# A Minibinder Against the Chaperone TorD: A Worked Example

Target, molecular chaperone TorD from a Nitrospirota bacterium: MLLDAFNQDLSQAYKVLSSFYLYGITGDILDELSEEFELSPDMDPSEDIEEDFFNLISSPAAVLPPYESLYATDIAEHGSIKGTIPEDVSRFYADAGLDLAPEMTTIAPDHIGLEMLFVSYLIENNRIDVLRRFFSLHIISWVPHYCDLLKEEAQTAFMKEIGGITKELVLTDFEDLSHG
Starting binder, a 67-residue minibinder: QRGFYGFYDRDSLGWAIEAARARVEQLERSLRIARRQGDEEAERQIERQLEEAERRLAFLEELARRQ

Backbone model:
Amino acid sequence: MLLDAFNQDLSQAYKVLSSFYLYGITGDILDELSEEFELSPDMDPSEDIEEDFFNLISSPAAVLPPYESLYATDIAEHGSIKGTIPEDVSRFYADAGLDLAPEMTTIAPDHIGLEMLFVSYLIENNRIDVLRRFFSLHIISWVPHYCDLLKEEAQTAFMKEIGGITKELVLTDFEDLSHG
Amino acid sequence: QRGFYGFYDRDSLGWAIEAARARVEQLERSLRIARRQGDEEAERQIERQLEEAERRLAFLEELARRQ
Repeated sequence: MLLDAFNQDLSQAYKVLSSFYLYGITGDILDELSEEFELSPDMDPSEDIEEDFFNLISSPAAVLPPYESLYATDIAEHGSIKGTIPEDVSRFYADAGLDLAPEMTTIAPDHIGLEMLFVSYLIENNRIDVLRRFFSLHIISWVPHYCDLLKEEAQTAFMKEIGGITKELVLTDFEDLSHG
Repeated sequence: QRGFYGFYDRDSLGWAIEAARARVEQLERSLRIARRQGDEEAERQIERQLEEAERRLAFLEELARRQ
């Protein structure tokens, strides 16, 4: 049962959400979201979605900067992680043989999109033991709360649905990881 | 091929180019929005980031031509 829950489709779900949080609806991301989550692209005008994403997430003055260290409190800082949150997240990436691309100089390692991309990588490569540790330390500690804030602050129905979908995904997967 | 945006495989130049292109596109869209909103400080910050991202992409593309 646990192995069935962590498969190619789940890896793809995290990859598509990662791309959205990193890049908005650039390229074919809107179509990929529709296919993956049955999320209607006609829910709001694409221009309104782009502006909502900019104001909430990607602007230099974003309302909800999407970095774990801004929302996760000190509970894990000294007990379960080594160093700061971005440092511990970077350690997980490095141990897996991954490096942050230099063109992401304004994006810290604890960006929700990067963390979700790493989750996708761990699922795709069947690294469930690492996935369990990373998820408990760096995903569940803040992402559900961040999604609640996103749903509250979003101006488009589309962005509110993204928050709901993301929250449901990570809560379901945390439940599944806890039973394995 | 690995499809990880925002990371690159230590051995994969093609992946790095794809990530750099996505970054340029995102910054171009953000700049358009900042200009429309009249947010001069955001506009200046995004313009600096875009110039840097474009230089990085050009560097990676030149490196790829030498492959």

TorD proteins are best known for helping molybdenum-containing reductases mature. The binder had an N-terminal loop followed by two helices. In the starting complex, the loop lay near the target's Leu114 and Leu117 and the target loop around Asp99 and Ala101. Helix 1 crossed the target's Tyr23 and Thr26 and an acidic stretch, Glu47, Glu50 and Glu51, with Phe54 and Asn55 beside it. Helix 2 met the target's Phe54, Pro60 and Glu103. The site therefore offered greasy surface, negative charge and polar groups close together. Structures and changes in binding alike were computed, never measured. Each design below altered the current lead, the best design up to that point.

**Design 1.** Carrying p.Ile33Lys and p.Gln49Glu, the complex was predicted to be less stable than the current lead, which was kept. In the lead, the binder's Ile33, on helix 1, packed against the target's Glu50, Glu51 and Phe54, while Gln49, on helix 2, only grazed Thr106. The variant's predicted placement was too uncertain to read new contacts. Lysine could in principle attract the glutamates, but it probably replaced isoleucine poorly beside Phe54.

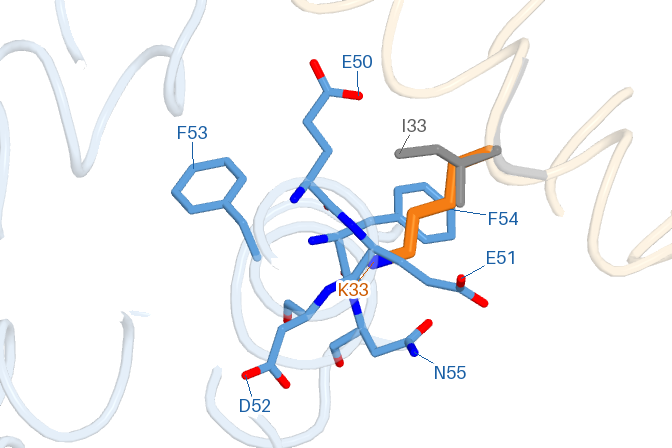
p.Ile33Lys, laid onto the earlier pose, with the target's Glu50, Glu51 and Phe54; the old side chain is gray, the new one orange and the target's residues blue. Dashes in these pictures mark polar contacts in a single prediction; the text goes by what most predictions agree on, which may be fewer bonds.

**Design 2.** The complex between the target and the p.Tyr5Ala, p.Phe7Leu, p.Ala16Leu variant was predicted to bind about as tightly as the current lead, which stayed in place. The binder's Tyr5, in the loop, had packed against the target's Tyr23; Ala5 made only a slight contact with Leu117. Phe7 had rested on Tyr93, Leu114 and Leu117, whereas Leu7 settled on Leu98. Residue 16, on helix 1, went from a faint contact with Glu103 to none. Leucine is smaller than phenylalanine but still hydrophobic, which may have helped to limit the cost.

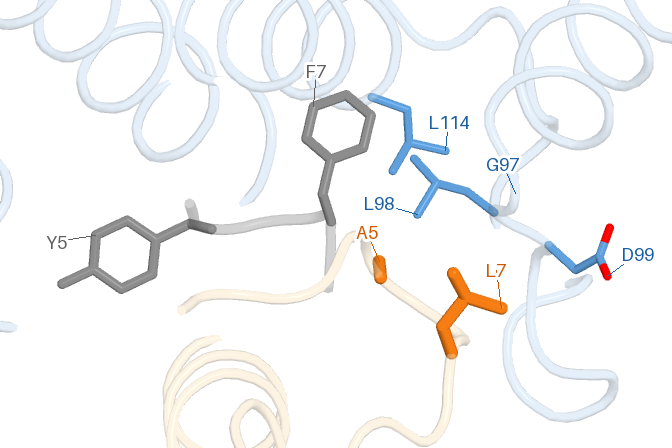
p.Phe7Leu and p.Tyr5Ala in the new pose, with the old binder laid over it, near the target's Leu98, Asp99 and Leu114.

**Design 3.** For p.Arg29Ser with p.Ala34Phe, the prediction pointed to a probable loss in affinity, and the lead did not change. Both residues sit on helix 1. The binder's Arg29 had packed against the target's Thr26 and formed a salt bridge with Glu50; Ala34 lightly touched Phe54. The model gave no dependable position for either replacement. Serine carries no charge to pair with Glu50, a likely part of the loss, though the added bulk of Phe34 could also have contributed.

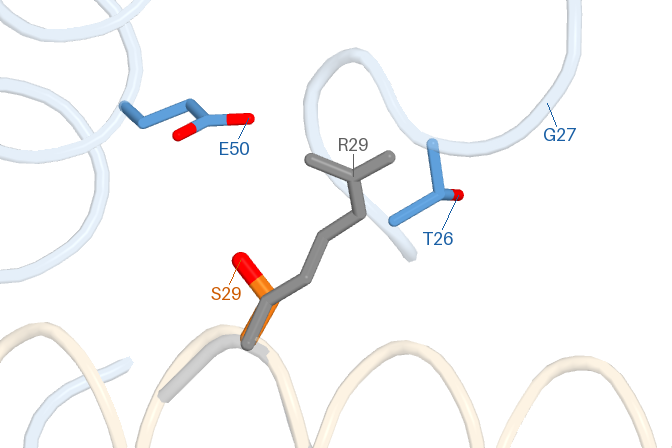
p.Arg29Ser, laid onto the earlier pose, with the target's Thr26, Gly27 and Glu50.

**Design 4.** With p.Ile33Val and p.Ile46Gln, predicted binding held roughly steady versus the current lead, and neither mutation was adopted. On helix 1, Val33 kept all the contacts of Ile33, with the target's Glu50, Glu51 and Phe54. On helix 2, Ile46 had packed against Phe54 and Pro60, while Gln46 only brushed Pro60. Valine is slightly smaller than isoleucine but equally nonpolar, which probably explains why position 33 kept its contacts.

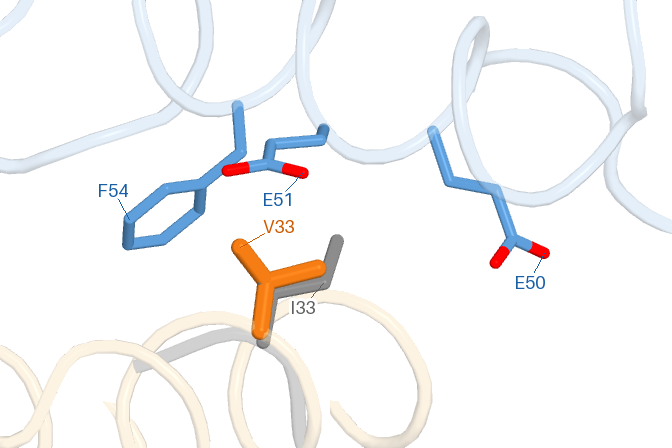
p.Ile33Val beside the target's Glu50, Glu51 and Phe54.

**Design 5.** Carrying p.Ala22Leu and p.Phe59Tyr, the binder was predicted to form a far stronger interaction with the target than the current lead did, and it became the new lead. Leu22, on helix 1, packed against the target's Tyr23 as Ala22 had, but with a larger hydrophobic side chain, a plausible source of benefit. Residue 59, on helix 2, had no steady target contact before or after. Elsewhere, the binder's Phe4 gained packing on Lys15 and Glu124, and Phe7 on Phe118. Glu25 lost a hydrogen bond to the backbone of Gly27, and Arg29 its packing on Thr26. The two mutations were not separated.

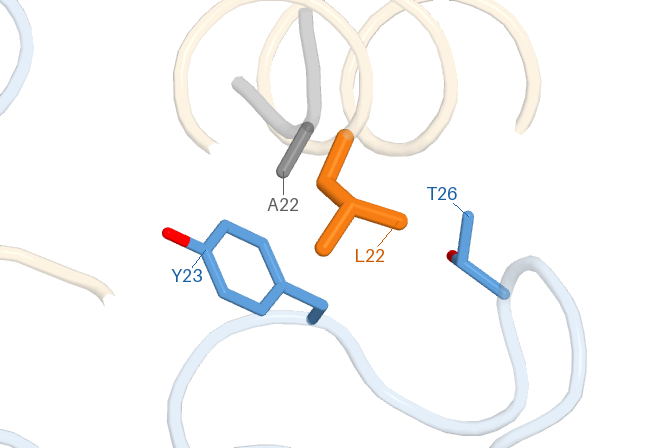
p.Ala22Leu beside the target's Tyr23 and Thr26.

**Design 6.** Owing to p.Ala20Leu, p.Glu25Met and p.Ile46Trp together, the complex was predicted to weaken greatly, so the lead from design 5 remained. On helix 1, the binder's Ala20 had lightly touched the target's Glu103 and Glu25 had packed against Thr26. On helix 2, Ile46 had rested on Phe54 and Pro60. No trustworthy arrangement emerged for the new side chains. Tryptophan is much larger than isoleucine and may have been crowded at position 46, but the three mutations cannot be told apart.

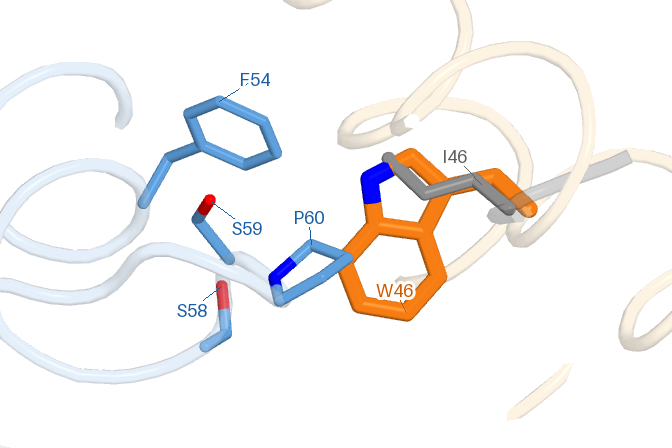
p.Ile46Trp near the target's Phe54, Ser58 and Pro60.

**Design 7.** Carrying p.Gly6Phe, p.Ala19Gly and p.Arg56Phe, the complex was predicted to be more stable than the current lead and replaced it. In the loop, Phe6 packed against the target's Leu22, Met104, Ile107 and Leu114 while keeping the backbone-to-backbone hydrogen bond with Ala101 that Gly6 had made. On helix 1, Ala19 had packed against Glu103; Gly19 just touched Tyr23. On helix 2, residue 56 moved from Pro102 and Glu103 to Met104. The binder's Gln1 also gained a hydrogen bond to Lys15, Arg2 a salt bridge with Glu32, and Arg23 packing on Ile107, although Phe4 and Phe7 lost the contacts gained in design 5. New aromatic packing on nonpolar residues probably helped.

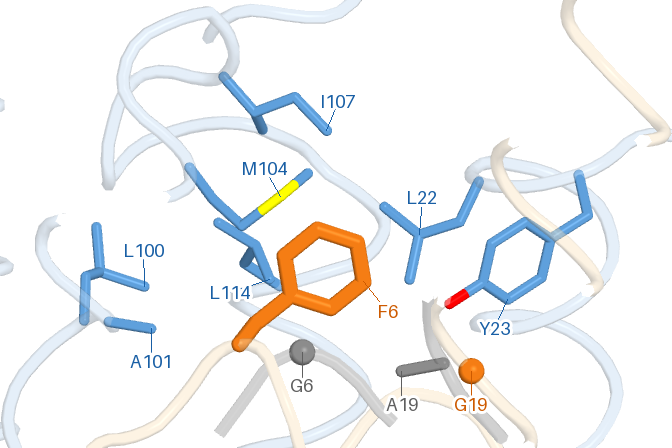
p.Gly6Phe and p.Ala19Gly near the target's Leu22, Tyr23, Met104, Ile107 and Leu114.

**Design 8.** The complex between the target and the p.Tyr5His, p.Arg23Gly variant was predicted to bind less tightly than the current lead, which was retained. In the loop, the binder's Tyr5 had packed against the target's Met104; His5 had only weak contacts with Tyr23 and Ala101. On helix 1, Arg23 had hydrogen-bonded to Thr106 and packed against Ile107, but Gly23 merely grazed Tyr23. Contacts from Gln1 to Lys15, Arg2 to Glu32 and Phe4 to Tyr121 also disappeared. Glycine has no side chain to replace arginine's contacts, a likely contributor.

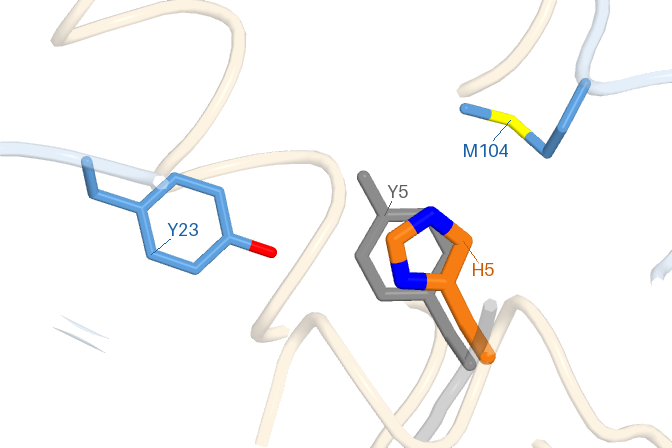
p.Tyr5His near the target's Tyr23 and Met104.

**Design 9.** For p.Phe6Leu, p.Asp9Ser and p.Leu22Tyr, the prediction indicated a probable, large loss in affinity, and the lead stood. In the loop, Leu6 gave up the packing of Phe6 and its backbone hydrogen bond with the target's Ala101, keeping only slight contacts with Asp99, Leu100, Leu114 and Leu117. Residue 9, also in the loop, touched nothing steadily in either version. On helix 1, Tyr22 kept the packing of Leu22 on Tyr23 and Thr26 and even added a hydrogen bond to Asp28. The smaller side chain at position 6 may explain part of the loss, but the mutations came together.

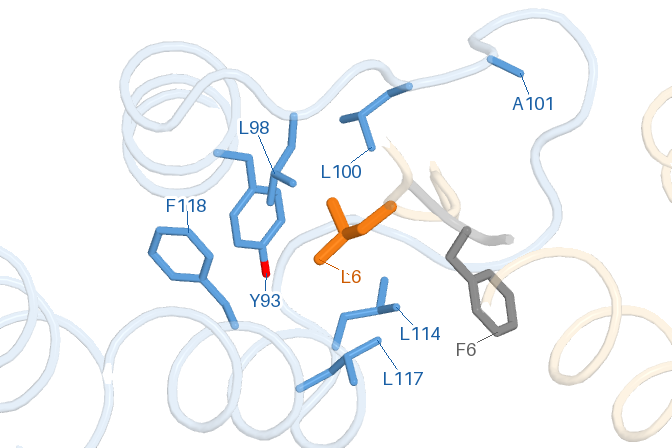
p.Phe6Leu near the target's Leu100, Ala101, Leu114 and Leu117.

**Design 10.** With p.Gln1Met and p.Gln45Glu, predicted binding improved over the current lead, and this design took its place. In the loop, the binder's Gln1 had packed against and hydrogen-bonded to the target's Lys15; Met1 had no steady contact. On helix 2, Glu45 packed against Pro60 just as Gln45 had. Gln37 lost its packing on Phe54. These contacts do not explain the gain.

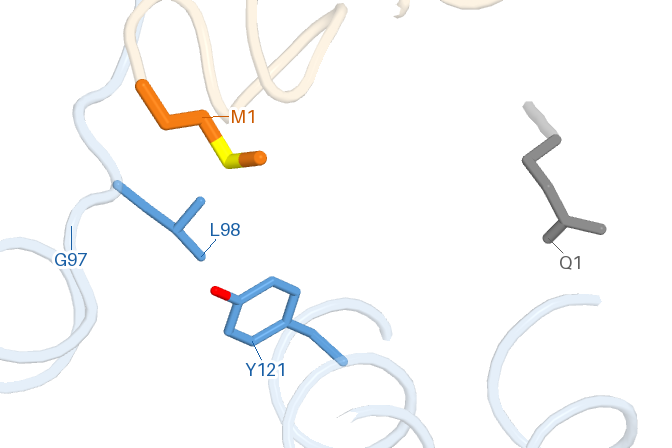
p.Gln1Met in the new pose, with the old binder laid over it, near the target's Gly97, Leu98 and Tyr121.

**Design 11.** Carrying p.Arg23Leu and p.Arg36Lys, the binder was predicted to form an interaction that about matched that of the current lead, which was kept. Both positions are on helix 1. The binder's Arg23 had hydrogen-bonded to the target's Thr106 and packed against Ile107; Leu23 packed against Tyr23 instead. Arg36 had lightly touched Glu51, while Lys36 had no steady contact. Hydrophobic packing by Leu23 may have offset the lost hydrogen bond.

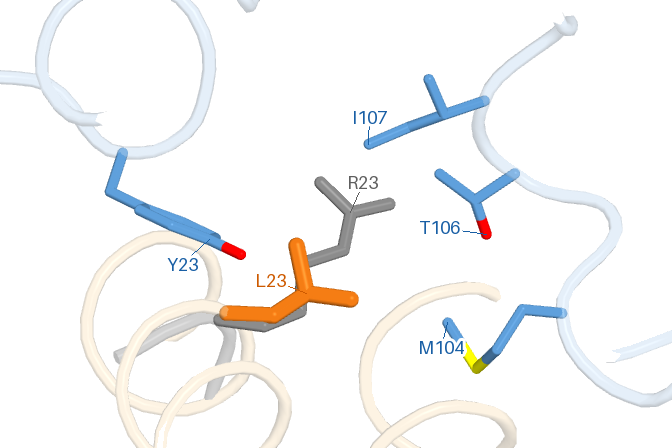
p.Arg23Leu near the target's Tyr23, Thr106 and Ile107.

**Design 12.** Owing to p.Ile33Glu, p.Ala34Ser and p.Glu52Gln, the complex was predicted to weaken greatly, and the lead was unchanged. On helix 1, the binder's Ile33 had packed against the target's Glu50, Glu51 and Phe54, with Ala34 lightly touching Phe54. On helix 2, Glu52 had hydrogen-bonded to both the side chain and the backbone of Thr105. The replacements could not be placed reliably. A charged side chain probably suited Phe54 poorly, and Glu33 would also have met like charge at Glu50 and Glu51.

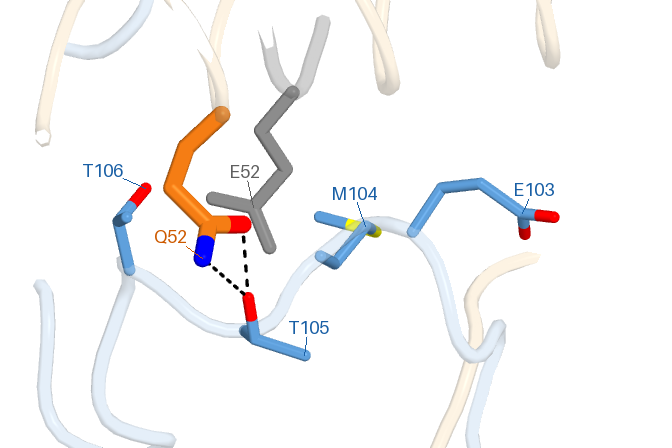
p.Glu52Gln near the target's Met104, Thr105 and Thr106.

**Design 13.** Carrying p.Phe6Leu and p.Gln37Asn, the complex was predicted to be less stable than the current lead, which remained. In the loop, Phe6 had packed against the target's Tyr23 and Met104; Leu6 turned to Tyr93, Leu100, Leu117 and Phe118. On helix 1, Gln37 had hydrogen-bonded to Glu51 and Asn55, whereas Asn37 only skimmed Glu51 and Phe54. The binder's Phe4 also lost its packing on Leu98. Asparagine is shorter than glutamine, which may have cost those hydrogen bonds.

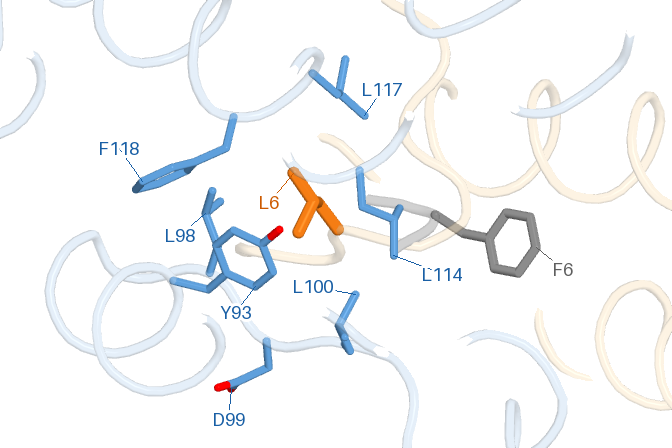
p.Phe6Leu in the new pose, with the old binder laid over it, near the target's Tyr93, Leu100, Leu117 and Phe118.

**Design 14.** The complex between the target and the p.Tyr8Phe, p.Gln37Met, p.Gln49Ser variant was predicted to bind far less tightly than the current lead, which was not replaced. In the loop, Phe8 gained a backbone-to-backbone hydrogen bond with the target's Asp99. On helix 1, Met37 packed against Glu51 and Phe54 but lost the hydrogen bonds of Gln37 to Glu51 and Asn55. On helix 2, Ser49 lost the packing of Gln49 on Thr106, and Glu52 lost its hydrogen bonds to Thr105. Methionine's nonpolar side chain probably could not replace glutamine's polar contacts.

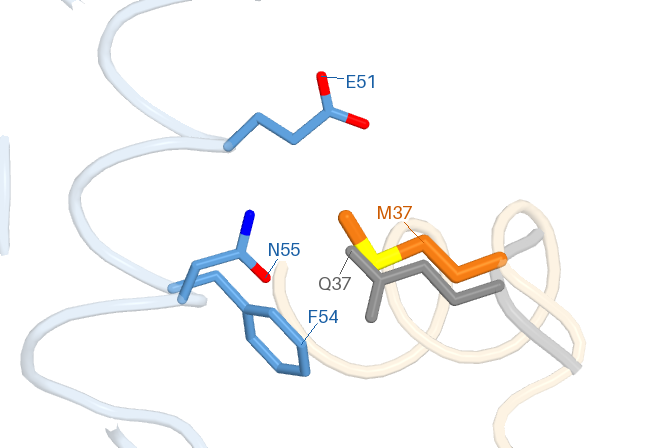
p.Gln37Met near the target's Glu51, Phe54 and Asn55.

**Design 15.** For p.Gln26Asn with p.Ser30Gly, both on helix 1, the prediction pointed to a probable gain in affinity, and the design became the current lead. Asn26 kept the packing of Gln26 on the target's Tyr23 but lost its hydrogen bond to Ser58. Gly30 only lightly touched Phe54, where Ser30 had packed. The binder's Ile33 lost its contact with Glu50, while Arg23 gained packing on Tyr23 and Arg29 a hydrogen bond to Thr26. The smaller side chains may have let the arginines settle better, but the mixed contacts do not settle the matter.

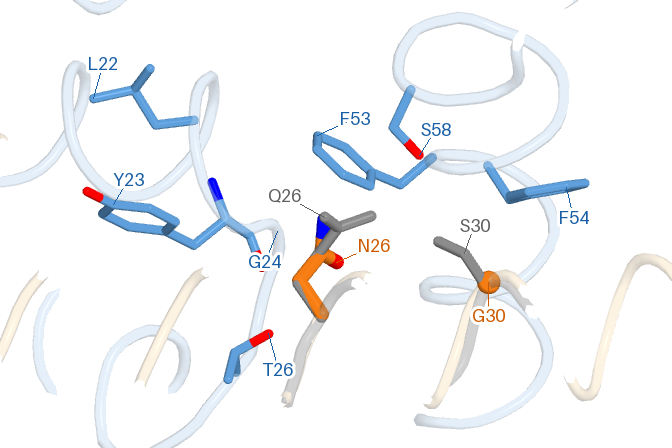
p.Gln26Asn and p.Ser30Gly near the target's Tyr23, Thr26, Phe54 and Ser58.

**Design 16.** With p.Phe7Gln and p.Gly19Ala, predicted binding deteriorated versus the current lead, which was kept. In the loop, the binder's Phe7 had packed against the target's Leu98 and Leu117; Gln7 had no steady contact. On helix 1, residue 19 grazed Tyr23 in both versions. The whole pose shifted: Phe4 gained packing on Leu100 and Tyr5 on Leu117, while contacts from Tyr5 and Glu52 to Met104 and from Phe6 to Leu114 were lost. Polar glutamine was probably a poor substitute for phenylalanine against leucines.

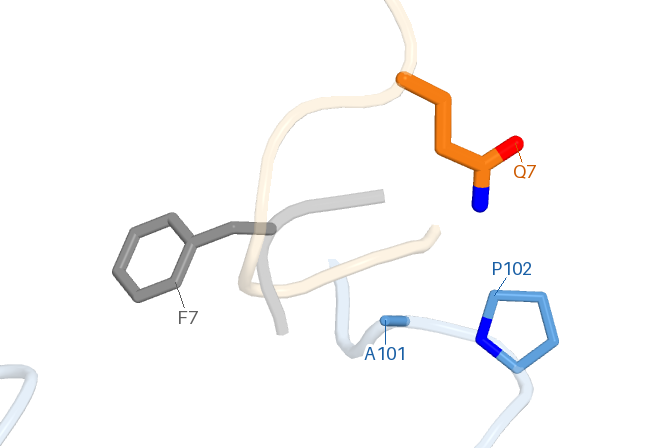
p.Phe7Gln in the new pose, with the old binder laid over it, near the target's Ala101 and Pro102.

The best design overall was therefore design 15, predicted to bind far more tightly than the starting binder.

Final binder: MRGFYFFYDRDSLGWAIEGARLRVENLERGLRIARRQGDEEAEREIERQLEEAERFLAYLEELARRQ

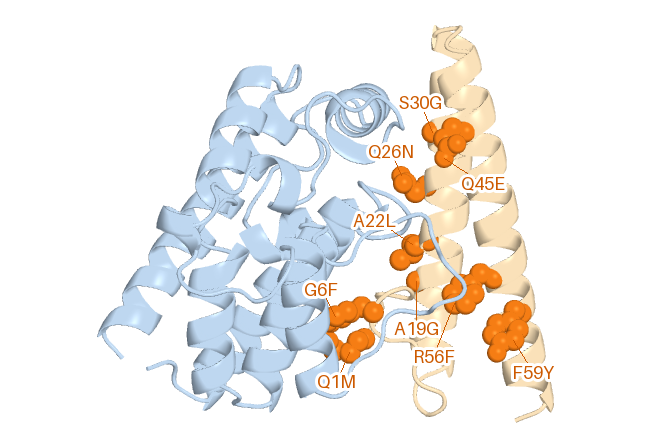
The whole final complex, with the target pale blue, the binder pale orange and the side chains that differ from the start shown as orange spheres.

**What this target wants from a binder.** The predictions favor a hydrophobic loop. Phenylalanine at position 6 suits the patch around the target's Met104 and Leu114, and both designs with leucine there lost ground, though alongside other mutations. Position 7 favors a hydrophobic side chain facing Leu98 and Leu117; glutamine is best avoided. On helix 1, leucine at position 22 suits Tyr23 and Thr26, and position 33 wants isoleucine or valine against Phe54, not a charge of either sign. Arg29 suits Glu50, and Gln37 suits Glu51 and Asn55. Position 23 appears to accept arginine or leucine, but glycine gives up contact.

On helix 2, the favored features are a modest side chain at position 46 near Pro60, Gln49 against Thr106, Glu52 hydrogen-bonded to Thr105 and Thr106, and Phe56 against Met104. Tryptophan at 46 looks risky. Because nearly every design combined mutations, these remain preferences of the predictions, strongest where different replacements at one position agreed.